# Shaping a nanobody against a DUF3253 protein

The starting design is a 124-residue nanobody that rests all three CDR loops against helices and loops of its target, a DUF3253 domain-containing protein from Alphaproteobacteria.

Target sequence: MSKASYVKRVVMTHDTEETEEPVIDPIAQSILDTLADGSALTVEQMAKVIGEQRKKPKDGPQLWRKYMQAVKQQAMHLGKTGKIEIVHKGVVVDPDNFKGRVHLHLKK

Starting nanobody: QVQLQESGGGLVQAGGSLRLSCAASEHINVPLLSGWFRQAPGKEREFVAAIGAFSDRTYYADSVKGRFTISRDNAKRTQYLQMSSLKPEDTAVYYCAASVTKRGVDSPEVYSYWGQGTQVTVSS

The two are predicted to dock like this:
Amino acid sequence: MSKASYVKRVVMTHDTEETEEPVIDPIAQSILDTLADGSALTVEQMAKVIGEQRKKPKDGPQLWRKYMQAVKQQAMHLGKTGKIEIVHKGVVVDPDNFKGRVHLHLKK
Amino acid sequence: QVQLQESGGGLVQAGGSLRLSCAASEHINVPLLSGWFRQAPGKEREFVAAIGAFSDRTYYADSVKGRFTISRDNAKRTQYLQMSSLKPEDTAVYYCAASVTKRGVDSPEVYSYWGQGTQVTVSS
């Protein structure tokens, strides 16, 4: 009795394994928020925007470099999940394998 | 170091035109919005216009819509405010500003960088 209703309540209300969408990486969310108005940015431009948004008084003007790898990784993830397109010279490219100067923009 | 620098203010008769420019330092900040605000004596600073740095989206206060045009030249890191059909109530110090967010386009509090201001005086 108690175990059945307890398990049902626990399972129904709190299952940490299929946390829905939730732990969206903060960098991925920042990318999406930045692109929301139809903007298109390069990986470097995006890193600079995110760095400036997160800058503390002690940070120098090169903070954006710290974000370059994370932005690239999250852009690949967002491209693979259909949230953004990665574009090189006007052509949508493979999000898993891109090189050179690319622009990021929302899909659609 | 200086981040934004305005130019182009002056005295003009009602019905006239002026073009303001705002040049941004190349070093550090990549704004998402560039904008203009103005402040007349005894009044609060009010929003005039804004333009996205990476989109063609523009925003205008109702009081200037149709008379003012904001534009940008990213290669020169400069944005412009073309003011036409000027009225005496447009008299104010005009400030350019830049923001790293797109929330609160018309709210001075969200703009992180400001120019020194340039006086525009429109005579009757």

CDR1 lies against the target's T34, K48, V49 and E52, CDR2 along its S39, A40, L41 and Q45, and CDR3 reaches T34, D37, S39, E52 and Q53. Residues are numbered sequentially along each chain, with no antibody scheme.

Every structure and outcome here comes from a model, untested by experiment. Each variant mutates the baseline, the best nanobody so far, and is compared with it.

## The loops around target E52

Q: Binder N29 packs on target E52, and binder Y113 hydrogen-bonds to it. What does N29->E + Y113->F do?

A: Predicted binding is reduced, and the model finds no reliable pose. Phenylalanine lacks the bonding hydroxyl, and the new glutamate may repel E52.

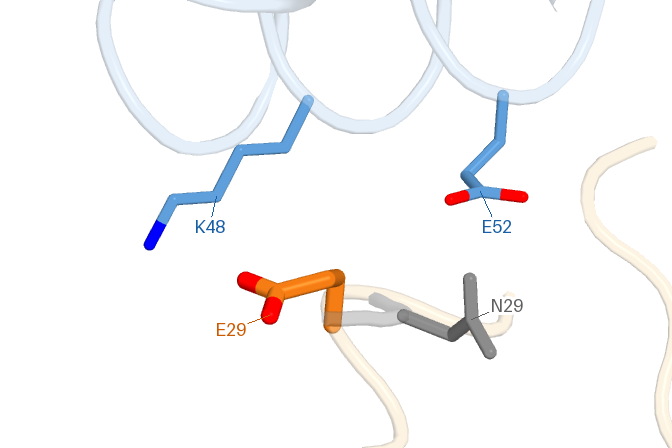
N29->E beside target K48 and E52, with the old side chain gray, the new one orange and target residues blue. Here and below, any dashes link polar atoms that lie close in one sampled model; only those that persist from model to model count as bonds in the text.

Q: Binder L32 rests on target T34 and V49. How does L32->D + Y113->D fare, again altering the tyrosine at E52?

A: It scores below the baseline, with its placement uncertain. Probably a charge is unwelcome on that largely nonpolar patch, as is an acid facing E52.

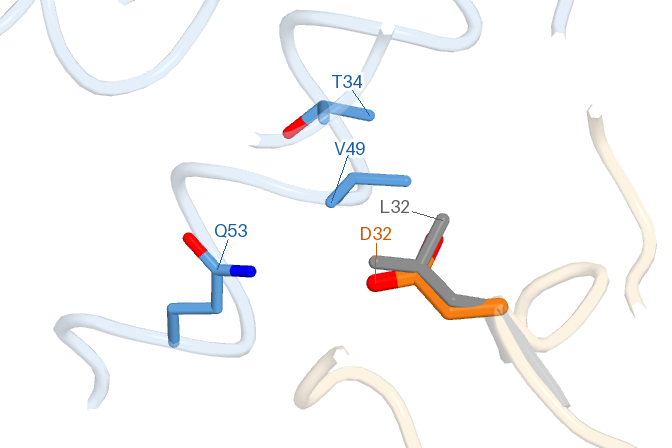
L32->D laid onto the earlier pose, with target T34, V49 and Q53.

Q: Binder F54 packs on target L41 and Q45 and bonds backbone to backbone with A40. Binder V100 touches target E52 and Q53. What about F54->Y + V100->A?

A: This variant is predicted to bind more tightly and becomes the baseline. Both positions keep their packing, and A100 retains a backbone bond to Q53, though the A40 bond drops out. These contacts do not explain the gain.

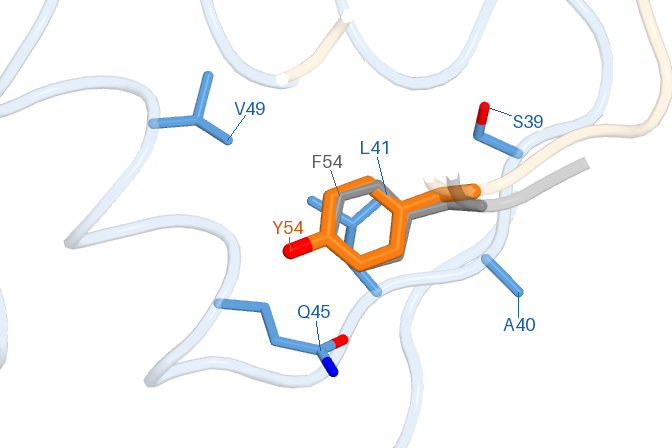
F54->Y among target S39, A40, L41, Q45 and V49.

## The target's D37–L41 loop and neighboring helices

Q: Binder N29 now touches target K48, Y54 covers L41 and Q45, and K102 bonds to the target's T34 backbone and salt-bridges D37. What follows from N29->K + Y54->F + K102->R?

A: Predicted binding is sharply reduced, and no dependable pose emerges. Lysine may repel K48, and arginine may fit poorly where K102 sat.

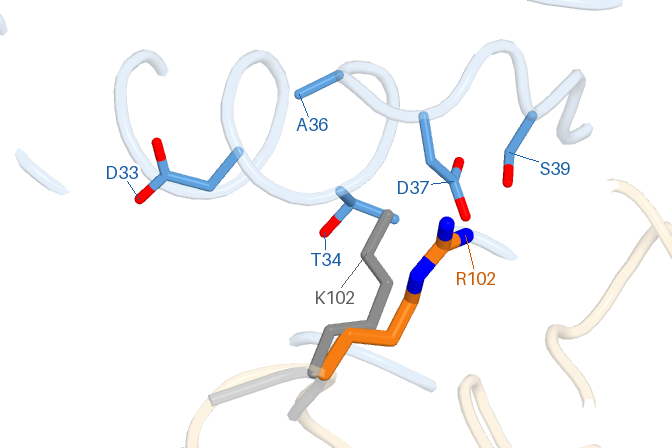
K102->R laid onto the earlier pose, near target T34, D37 and S39.

Q: Binder Y54 packs on target L41 and Q45, while binder Y113 now hydrogen-bonds to E52 and K55. Where does Y54->R + Y113->W lead?

A: To a far poorer predicted binder that the model cannot place with confidence. Arginine is probably a poor substitute for a ring against leucine, and tryptophan lacks tyrosine's hydroxyl.

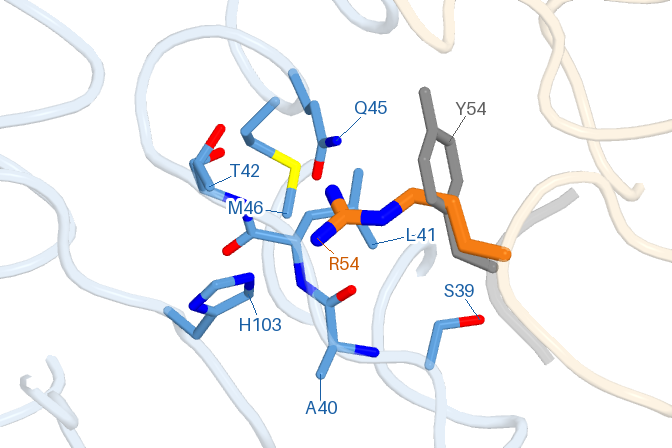
Y54->R laid onto the earlier pose, near target A40, L41 and Q45.

Q: Binder R57 leans on target D37. What if R57->T + Y113->W changes it together with the tyrosine at E52 and K55?

A: The variant is predicted to bind more weakly. The pose shifts, T57 only grazes D37, and W113 packs on E52 but loses both hydrogen bonds, a plausible cost.

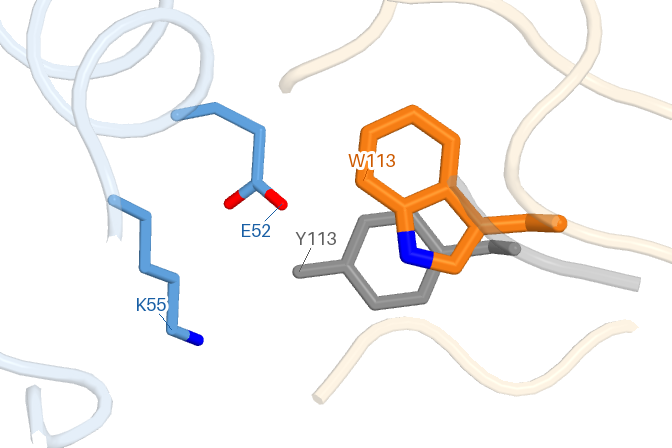
Y113->W beside target E52 and K55.

Q: Binder S55 hydrogen-bonds to target D37 and touches S39, while binder A100 sits against E52 and Q53, and Y113 bonds to E52 and K55. How about S55->D + A100->F + Y113->W?

A: It scores far below the baseline, without a trustworthy pose. Repulsion from D37, crowding at position 100 and the missing hydroxyl could all contribute.

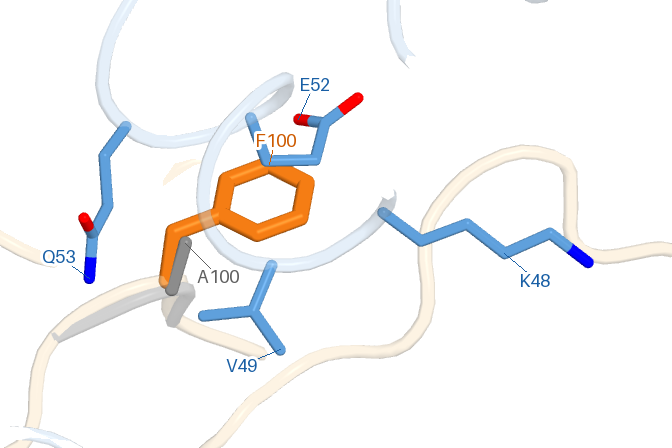
A100->F laid onto the earlier pose, with target K48, V49, E52 and Q53.

Q: What does Y54->L + K102->P do, replacing the ring on target L41 and the lysine at target T34 and D37?

A: The pair is predicted to be harmful, leaving the pose unresolved. Proline cannot form the salt bridge and may distort CDR3, while leucine offers no flat ring.

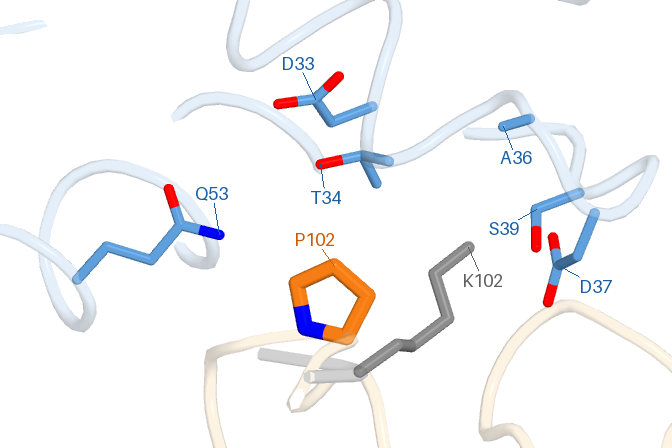
K102->P laid onto the earlier pose, near target T34, D37 and S39.

## The target's K48–E52 helix face

Q: Binder N29 packs on target K48, V30 just brushes V49, and P31 makes no lasting contact. What comes of N29->D + V30->A + P31->V?

A: Predicted binding is greatly improved, and this becomes the baseline. D29 forms a salt bridge with K48, A30 packs on K48 and E52, and V31 skims V49. Charge pairing and a closer fit probably help, though no mutation is isolated. The earlier glutamate at 29 may have been too long, or undermined by its partner mutation.

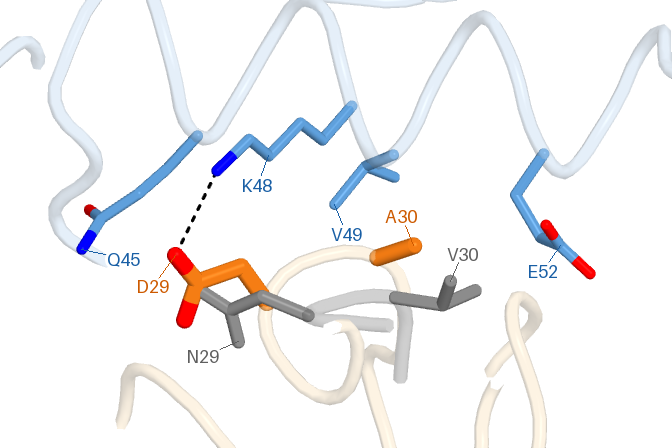
N29->D + V30->A against target Q45, K48, V49 and E52.

Q: Binder R57 now only grazes target D37, and binder S112 has no steady partner. What does R57->K + S112->R bring?

A: Predicted binding is essentially unchanged, so the baseline stays. K57 remains marginal, while R112 salt-bridges target E52 and bonds to its backbone. Perhaps stripping water from these charges costs as much as their pairing returns.

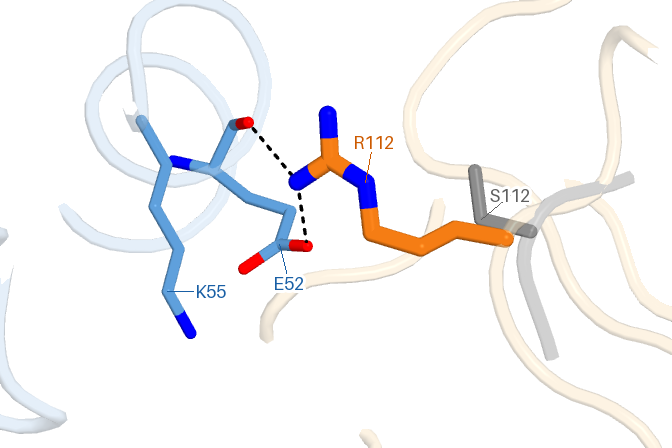
S112->R near target E52 and K55.

## CDR2 and the framework behind it

Q: Neither binder G52 nor S112 steadily touches the target. What happens with G52->R + S112->R?

A: The result is a poorer predicted binder. R52 salt-bridges target D37, R112 again pairs with E52, and binder H27 and K102 gain contacts with target P61 and D33. However, binder L32 leaves T34, and S55 leaves D37 and S39. The bulky R52 seems to displace existing contacts.

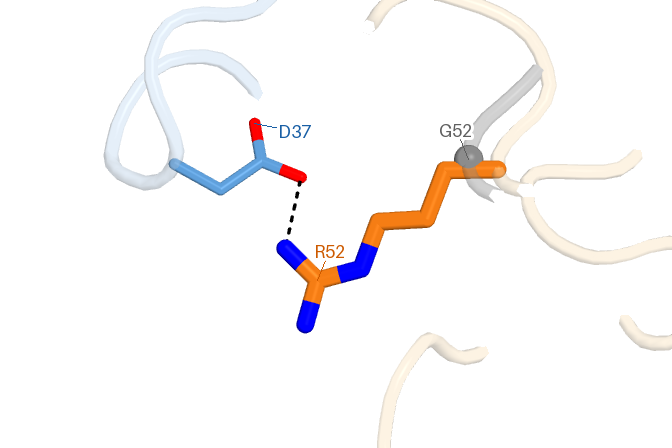
G52->R beside target D37.

Q: And G52->R + R57->K, joining that contact-free glycine with the arginine that brushes target D37?

A: This scores far below the baseline. R52 packs on D37, and K57 bonds to its backbone. Binder S55 trades packing on target S39 for a backbone bond, and Y54 loses its bond to A40, which the baseline had regained. Since R57->K appeared harmless alongside S112->R, suspicion falls on R52.

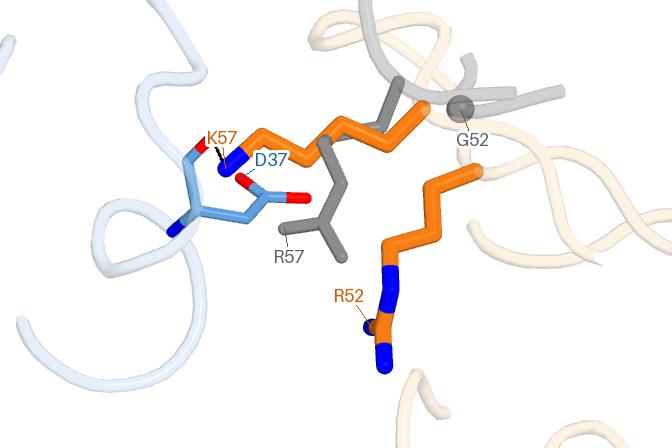
R57->K + G52->R around target D37.

Q: Binder S55 bonds to target D37 and touches S39, and binder Y113 bonds to E52 and K55. How does S55->K + Y113->R fare?

A: It is predicted to bind much more weakly. The new lysine merely packs on D37, and R113 salt-bridges E52 but approaches the target's positive K55. Binder R103 gains a salt bridge with target D33, yet D29 moves against Q45 and near the like-charged E44, and Y54 loses its A40 bond. Repulsion and lost hydrogen bonds probably outweigh the new pairs.

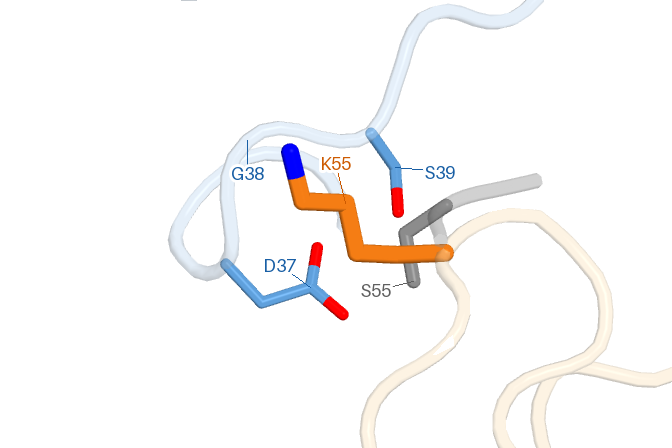
S55->K near target D37, G38 and S39.

Q: Binder L33 and S99 make no steady target contact, and R57 grazes D37. What about L33->I + R57->K + S99->A?

A: The set is predicted to be harmless but no real help, and the baseline stays. K57 packs on D37, while I33 and A99 stay clear of the target, so little changes at the interface.

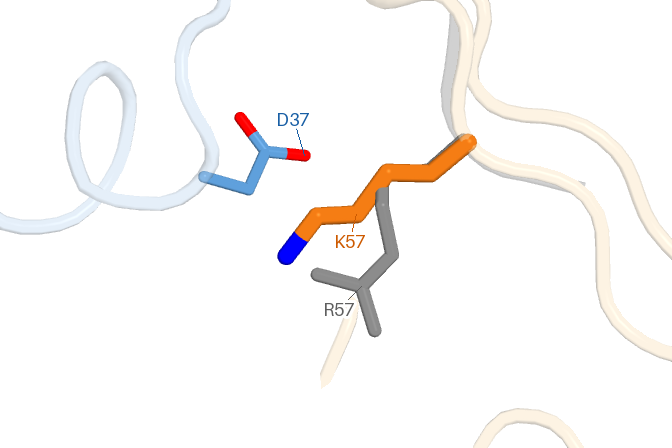
R57->K beside target D37.

Q: Binder D29 pairs with target K48, Y54 lies along S39, A40, L41 and Q45, and S55 bonds to D37. What is the effect of D29->Q + Y54->E + S55->N?

A: Predicted binding is heavily reduced, and no convincing pose remains. Losing the salt bridge and putting an acid against L41 are both likely costs.

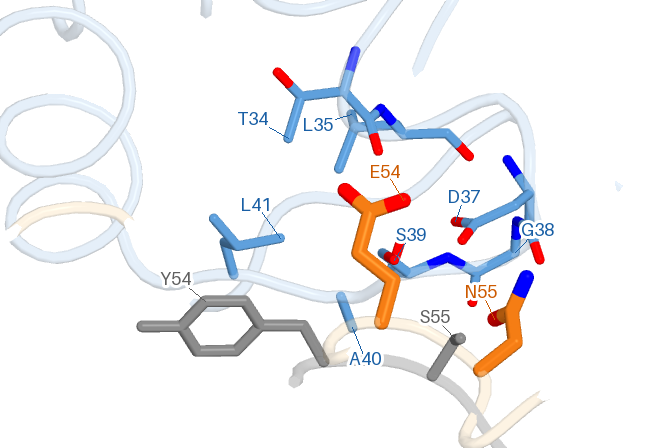
Y54->E + S55->N laid onto the earlier pose, near target D37, S39, A40 and L41.

Q: Binder S34 and S107 both lack steady target contacts. What does S34->L + S107->R do?

A: It is a better predicted binder and becomes the baseline. Neither new residue engages the target, so contacts offer no explanation. Support for the loops or a change in overall charge might matter.

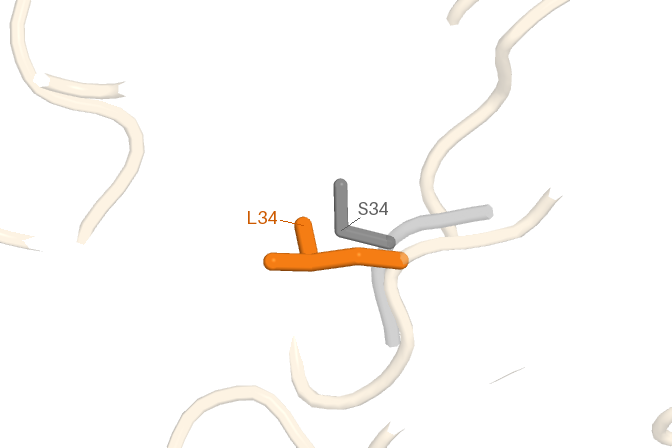
S34->L, with no target residue close enough to draw.

Q: Binder A30 packs on target K48 and E52, and Y54 still lines the S39–L41 stretch and Q45. How does A30->V + Y54->R turn out?

A: The pair is predicted to be very harmful, and the pose becomes uncertain. Valine may crowd the helix, and arginine again removes the ring from L41.

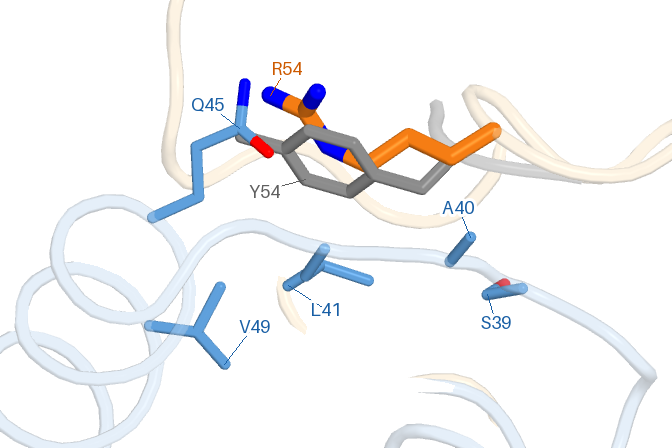
Y54->R among target S39, A40, L41, Q45 and V49.

## The whole interface

The best design carries N29->D + V30->A + P31->V + S34->L + F54->Y + V100->A + S107->R. It is a far better predicted binder than the start, with a confidently modelled interface.

Final nanobody: QVQLQESGGGLVQAGGSLRLSCAASEHIDAVLLLGWFRQAPGKEREFVAAIGAYSDRTYYADSVKGRFTISRDNAKRTQYLQMSSLKPEDTAVYYCAASATKRGVDRPEVYSYWGQGTQVTVSS

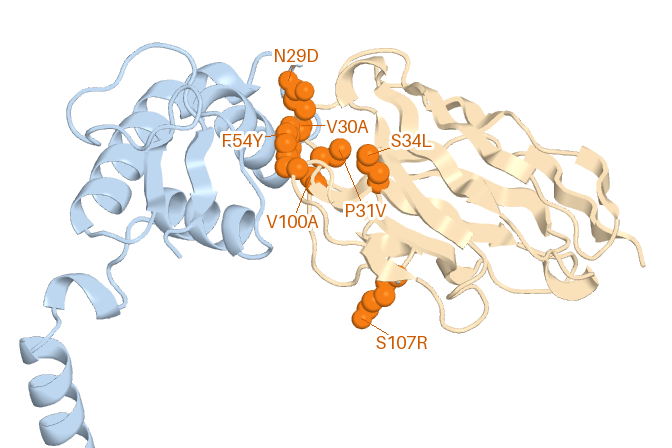
The final complex, with the target pale blue, the binder pale orange and side chains that differ from the start as orange spheres.

What does this target want? In CDR1, the predictions favor aspartate at 29 to pair with target K48, a small residue at 30 against K48 and E52, and a nonpolar one at 32 on T34 and V49. In CDR2, they favor an aromatic ring at 54, preferably tyrosine, over target L41 and Q45, with its backbone bonded to A40, and serine at 55 bonding to D37. In CDR3, they favor a small residue at 100 with its backbone bonded to target Q53, lysine at 102 for T34 and D37, and tyrosine at 113 for E52.

They disfavor bulk at binder positions 52 and 100, charge at 32, 54 or 55, and replacing K102 or Y113. Because mutations always came in groups, these preferences are inferences. An extra salt bridge brings no assured predicted gain, especially when it displaces contacts already in place.